Scientist: The target is a peptidoglycan binding-like domain-containing protein from Micromonospora, possibly just one domain of it: MRFGIALALSASMLFAGTPAVASPISVNALSTCNNWRSYNGADVPSYGTNVSCVLRRGNTGKGVFQLQVTMNVCYDYVLAIQGVYPLTADSQFGPSTEKAFRAVQRAVGVTDDGVYGPTTREAMLHQGSNGTGCKWV

The starting design is a 68-residue minibinder: DREAEFRRKKERAEELMRNGTFEEFVEFVRENLSKDEIRRLMTDFSGKLKTPRHKEHNLALNELAQQQ

Modelled complex:
Amino acid sequence: MRFGIALALSASMLFAGTPAVASPISVNALSTCNNWRSYNGADVPSYGTNVSCVLRRGNTGKGVFQLQVTMNVCYDYVLAIQGVYPLTADSQFGPSTEKAFRAVQRAVGVTDDGVYGPTTREAMLHQGSNGTGCKWV
Amino acid sequence: DREAEFRRKKERAEELMRNGTFEEFVEFVRENLSKDEIRRLMTDFSGKLKTPRHKEHNLALNELAQQQ
Repeated sequence: MRFGIALALSASMLFAGTPAVASPISVNALSTCNNWRSYNGADVPSYGTNVSCVLRRGNTGKGVFQLQVTMNVCYDYVLAIQGVYPLTADSQFGPSTEKAFRAVQRAVGVTDDGVYGPTTREAMLHQGSNGTGCKWV
Repeated sequence: DREAEFRRKKERAEELMRNGTFEEFVEFVRENLSKDEIRRLMTDFSGKLKTPRHKEHNLALNELAQQQ
């Protein structure tokens, strides 16, 4: 259901040929998450209502805030081992946030490239909406 | 006795977050805490941001710290 929708967006007909205008859609084409929303019972970084968005070093705003909160709530032990717990939820994707996030990526078994996107979203727990623990989305 | 003063400010901010309006919280913080104290409050709250209300108040701290 939700996974099929996300896959459909990424699997567009842009696989065709080599014409200059037929490039595959990549994470570099996704918007920066600028907010969060409730998605499958969890608070998930979003661009508007779209959870297919990215966060990386240098980004700011509510999307970064929600990622920082999620890591503190759901990955406190990972952050503590790395010496960055609690991560100050300041809405700024700075060096401490990057260090924390790369450690979370390693812990969940994805490439630790420092970029939050759909692959990492699907691999990590998120803060449950209204204080309902930690949930897969 | 600056630690006792900060502790009193933090306790008042927590009281306003529980029982006051959002506007009362923002005004208290703006009038009574320095940038360093606001960042300290932000960090103290960051492991505890479980509800929409707590998150909204902490986002206000983010903005107020930038104005200082």

Where do they meet?

Colleague: The binder's third and fourth helices and their connecting loop face a target helix bearing Phe65 and Val69, strand residues Trp36, Asp43 and Gln127, and loops spanning Tyr85 to Gln92 and Asn130 to Gly131. Every structure and binding outcome here is computed, not measured.

Scientist: Is P52Y with N58Q, both in the binder's fourth helix, a predicted upgrade over the starting design, our parent?

Colleague: No, it's a large downgrade. Pro52 rests against target Asn130, whereas tyrosine only grazes target Trp36. Gln58 still meets target Phe65 but loses Asn58's hydrogen bond to the target's Ala89 backbone. Binder Lys50 and Leu59 lose contacts too. Either replacement could be responsible.

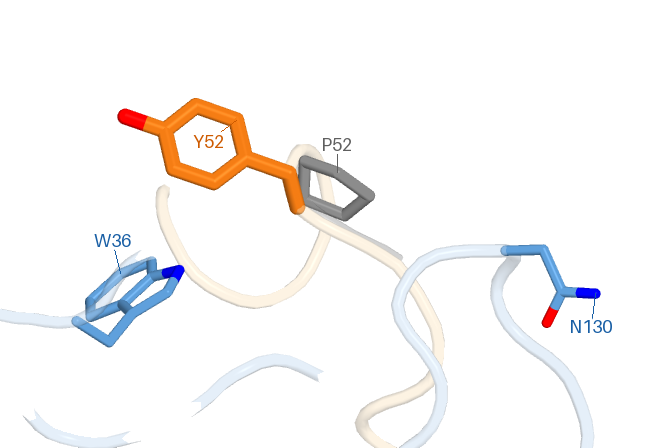
P52Y near target Trp36 and Asn130, with the old side chain gray, the new one orange and target residues blue. Dashes in these pictures mark polar contacts in a single prediction; the discussion ignores those that don't recur across predictions.

Scientist: The T43S variant and the parent are predicted to bind about equally. True or false?

Colleague: True. In the third helix, Thr43 hydrogen-bonds to target Thr88, while serine merely brushes target Pro86 and Thr88. That bond seems dispensable, but there's no gain, so the parent stays.

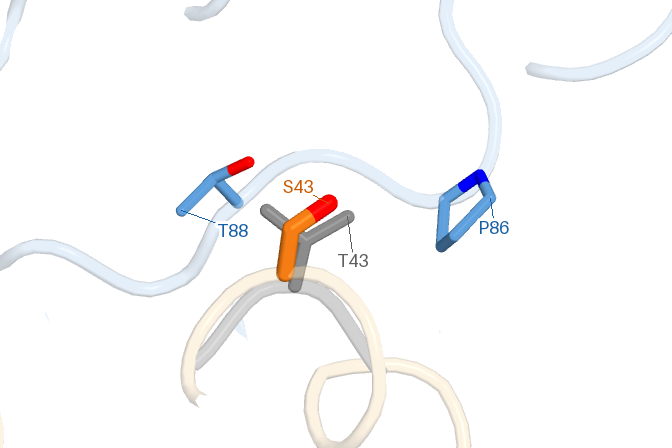
T43S beside target Pro86 and Thr88.

Scientist: Should I expect K55I to boost binding?

Colleague: No, expect a steep decline, with no reliable bound arrangement. From the fourth helix, Lys55 lies against the target's Trp36, Phe65 and Val69, forms a salt bridge with its Asp43, and hydrogen-bonds to its Gln66 and Gln127. Isoleucine is hydrophobic but presumably misses lysine's reach and charged tip.

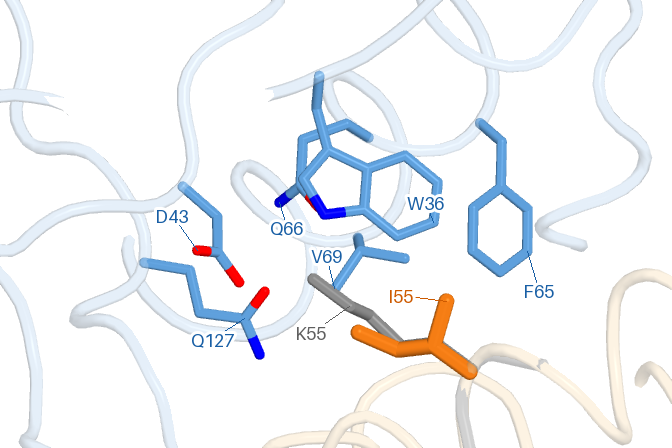
K55I overlaid on the parent's pose, among target Trp36, Asp43, Phe65 and Gln127.

Scientist: Is M42Y an upgrade?

Colleague: No, it's a major predicted downgrade, and the binder's placement becomes uncertain. Met42, in the third helix, nestles against target Thr88 and Asp90. A rigid ring may not fit where flexible methionine does.

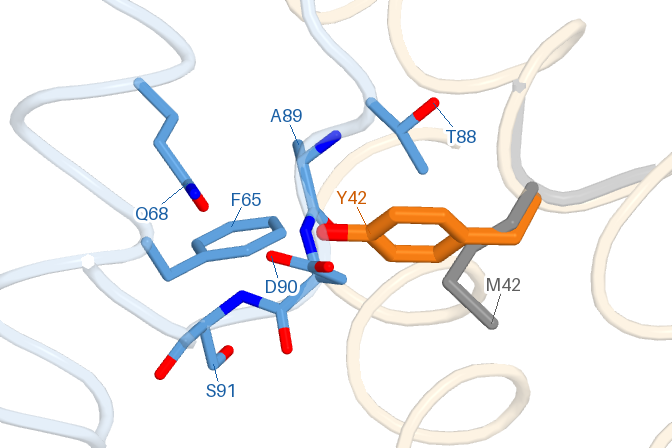
M42Y overlaid on the parent's pose, near target Thr88 and Asp90.

Scientist: P52A with K55P binds about as well as the parent. True or false?

Colleague: False; predicted binding is far worse, with no convincing complex. The pair removes Lys55's charged tip and the Pro52 ring that meets target Asn130. Proline at 55 could also distort the helix, though the effects can't be separated.

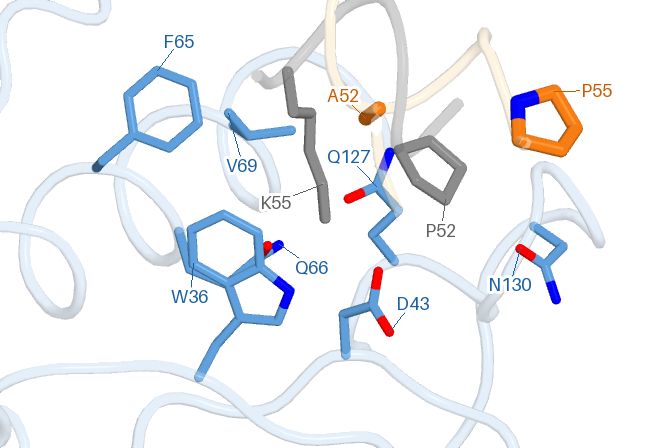
K55P and P52A overlaid on the parent's pose, near target Trp36, Asp43 and Asn130.

Scientist: Should I expect a boost from R39T with K55L?

Colleague: No, expect a sharp drop and no dependable docking. Arg39, in the third helix, forms a salt bridge with target Asp90, as Lys55 does with target Asp43. Neither new residue is charged. Losing Lys55 might suffice, so this says little about Arg39.

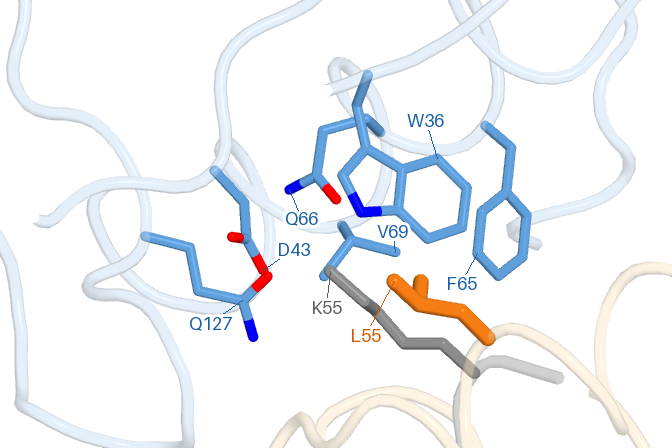
K55L overlaid on the parent's pose, near target Trp36, Asp43 and Phe65.

Scientist: Does N62M upgrade the parent?

Colleague: No, it's a large predicted downgrade. Asn62, in the fourth helix, touches target Asp90 and hydrogen-bonds to the target's Ala89 and Ser91. Methionine only skims Asp90 and Ser91, apparently giving up those bonds without finding snug packing in return.

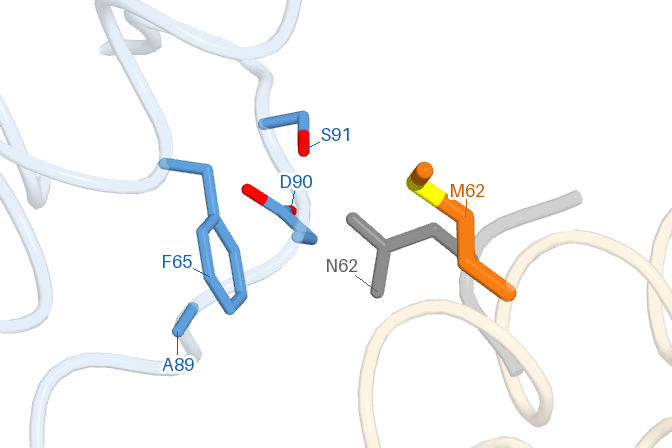
N62M beside target Ala89, Asp90 and Ser91.

Scientist: True or false: G47F with N58Y binds about like the parent?

Colleague: False; it's predicted to bind far worse, and its position is unresolved. Gly47, in the binder's loop, lightly touches target Tyr85 and Pro86. Phenylalanine may strain that loop, or tyrosine may crowd Asn58's spot by target Phe65 and Ala89.

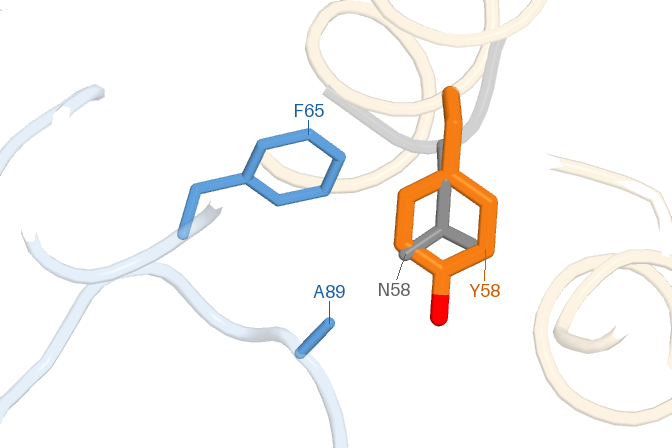
N58Y beside target Phe65 and Ala89.

Scientist: Should I expect S46N to help?

Colleague: No, expect a heavy loss, with no trustworthy bound structure. Ser46, in the third helix, sits against target Thr88 and hydrogen-bonds to the target's Ala89 backbone, while its own backbone bonds to target Asn72. Such close quarters probably leave no room for asparagine.

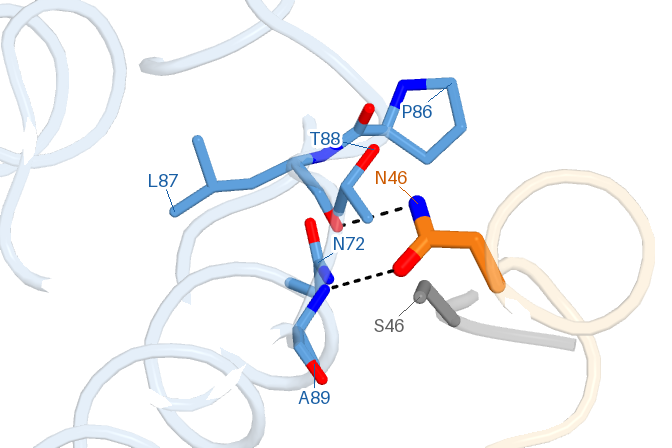
S46N among target Asn72, Thr88 and Ala89.

Scientist: Is S46N together with L49I an upgrade?

Colleague: No, it's another severe predicted downgrade without a settled placement. Leu49, in the loop, covers target Phe65 and Val69, and its backbone bonds to target Gln127. Isoleucine branches differently, but S46N alone is so damaging that L49I can't be judged.

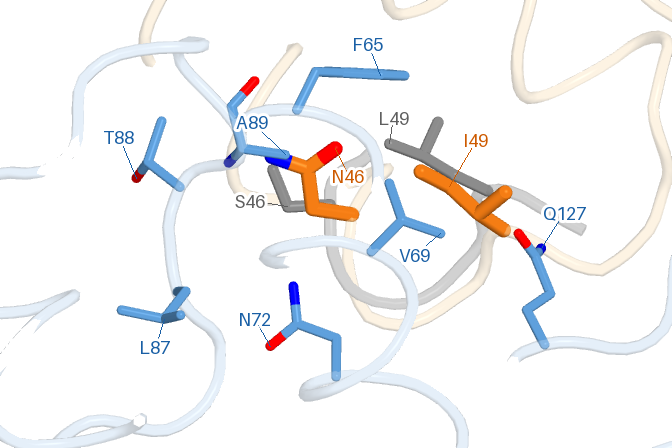
S46N and L49I near target Phe65, Val69, Asn72 and Thr88.

Scientist: R39M with L59I roughly matches the parent. True or false?

Colleague: False; modelled binding is much worse, and the docking is unclear. Methionine can't keep Arg39's salt bridge. Leu59, in the fourth helix, fits against target Trp36, Lys62 and Phe65, and isoleucine's branching near the backbone may spoil that fit. Neither is tested alone.

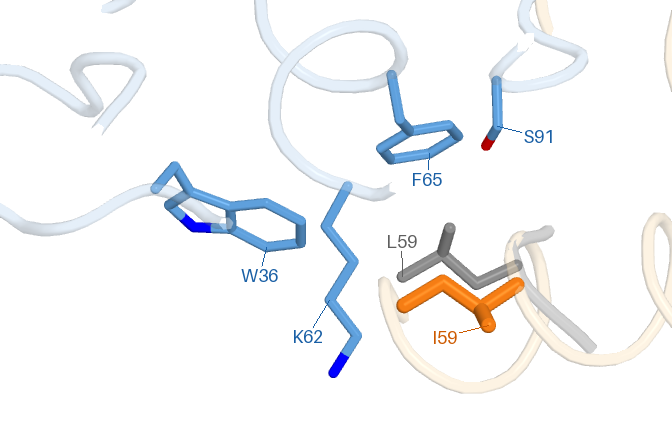
L59I overlaid on the parent's pose, near target Trp36, Lys62 and Phe65.

Scientist: Should I expect N62I with Q67E to boost binding?

Colleague: No, expect little change, so the parent stays. Ile62 gives up asparagine's hydrogen bonds but leans on target Phe65 and Asp90, which may compensate in a way methionine doesn't. Position 67, in the binder's tail, makes no lasting target contact with either residue.

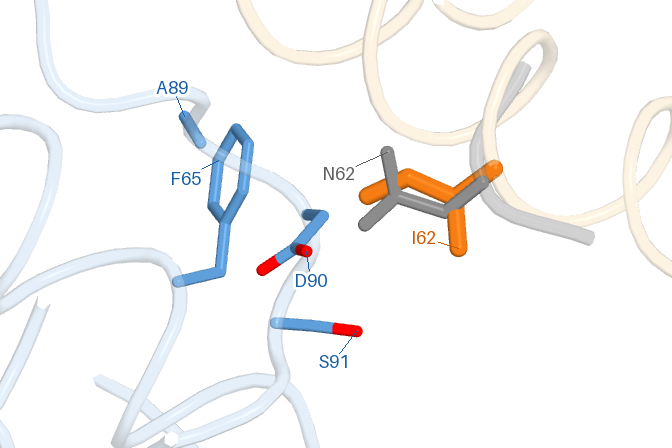
N62I near target Phe65, Ala89, Asp90 and Ser91.

Scientist: Is K55N an upgrade?

Colleague: No, predicted binding falls drastically, and no clear complex emerges. Asparagine can hydrogen-bond, but it is short and neutral. Taken with isoleucine, this suggests the position needs both a long carbon chain and a positive tip for target Asp43.

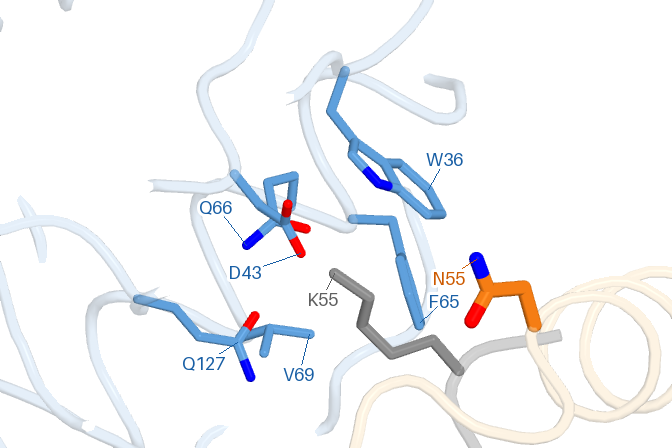
K55N overlaid on the parent's pose, near target Asp43, Gln66 and Gln127.

Scientist: K50A leaves binding about the same. True or false?

Colleague: False; it's predicted to be far worse, with the binder's position in doubt. Lys50, in the loop, bonds backbone to backbone with target Gly131. Alanine could do that too, so the contacts don't explain the loss.

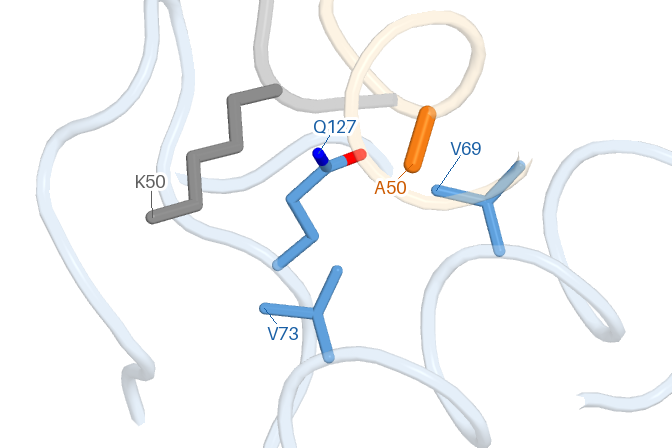
K50A near target Val69, Val73 and Gln127.

Scientist: Should I expect N58H to boost binding?

Colleague: Yes, a boost is likely. Histidine keeps asparagine's contact with target Phe65 and its hydrogen bond to the target's Ala89 backbone, and now also presses against Ala89. Its compact polar ring seems to add packing without sacrificing the bond. This variant becomes the parent.

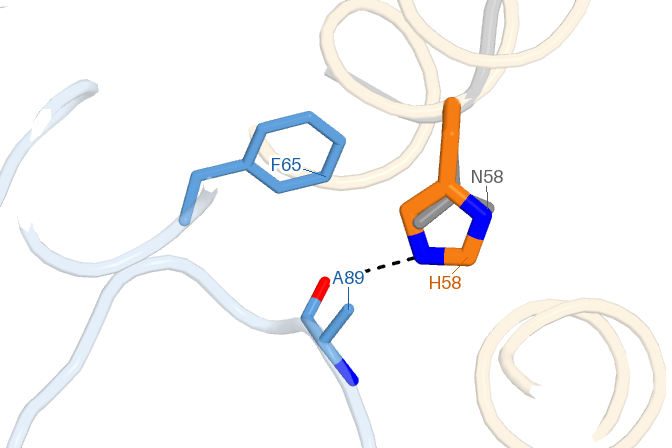
N58H beside target Phe65 and Ala89.

Scientist: Is P52E with H54Q an upgrade over this parent?

Colleague: Yes, it's a predicted upgrade, and both replacements carry forward. Position 52 trades target Asn130 for contact with target Trp36, and binder Lys50 gains a backbone hydrogen bond to target Gln127. Those gains may outweigh Glu52's nearness to the like-charged target Asp43. Position 54, also in the fourth helix, has no steady target contact before or after, but neither replacement can take sole credit.

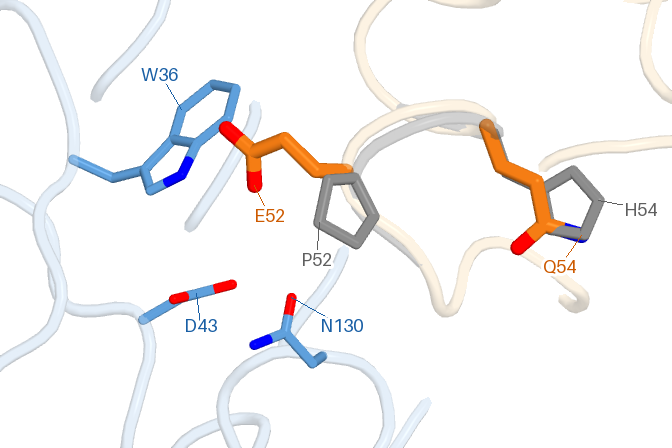
P52E and H54Q with target Trp36, Asp43 and Asn130.

Scientist: R18D with N62I binds about as well as the current parent. True or false?

Colleague: False; predicted binding is much worse. The binder shifts, and Ile62 meets target Ala107 in place of asparagine's partners, Ala89, Asp90 and Ser91. Binder Lys50, Lys55 and His58 each lose contact with part of the site. Position 18, in the first helix, has no steady target contact either way. Since N62I is tolerated alongside Q67E in the earlier parent, the cause could be the charge reversal, the changed background or a combination.

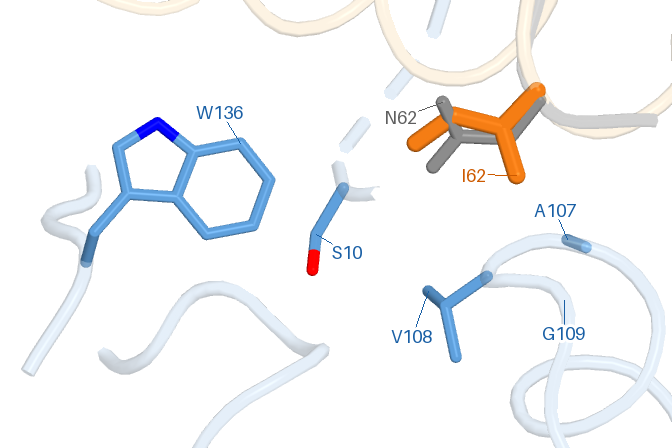
N62I with the old binder overlaid on the new pose, near target Ala107, Val108 and Gly109.

Scientist: Which design is best overall?

Colleague: The one carrying N58H, P52E and H54Q, which has a confidently modelled interface and is predicted to bind far better than the start: DREAEFRRKKERAEELMRNGTFEEFVEFVRENLSKDEIRRLMTDFSGKLKTERQKEHHLALNELAQQQ

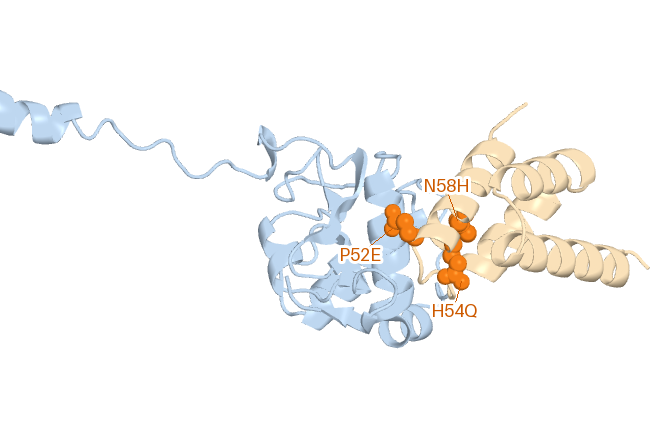
The final complex, with the target pale blue, the binder pale orange and side chains that differ from the start as orange spheres.

Scientist: What does this target want from a binder?

Colleague: The predictions favor a long, positive side chain at binder position 55, crossing the target's Trp36, Phe65 and Val69 to reach its Asp43. The best design flanks it with Leu49 and Leu59 on that hydrophobic patch, though neither is tested alone, and keeps Lys50 in the loop.

Along the target's Thr88 to Ser91 loop, they favor flexible methionine at 42, small serine at 46, and histidine at 58 for both packing and hydrogen bonding. Asparagine is the safer choice at 62, where isoleucine gives mixed results, while 43 accepts threonine or serine. Glu52 against target Trp36 is favored together with Gln54.

They argue against shortening or neutralizing Lys55, a bulky ring at 42, a larger residue at 46, alanine at 50 and methionine at 62.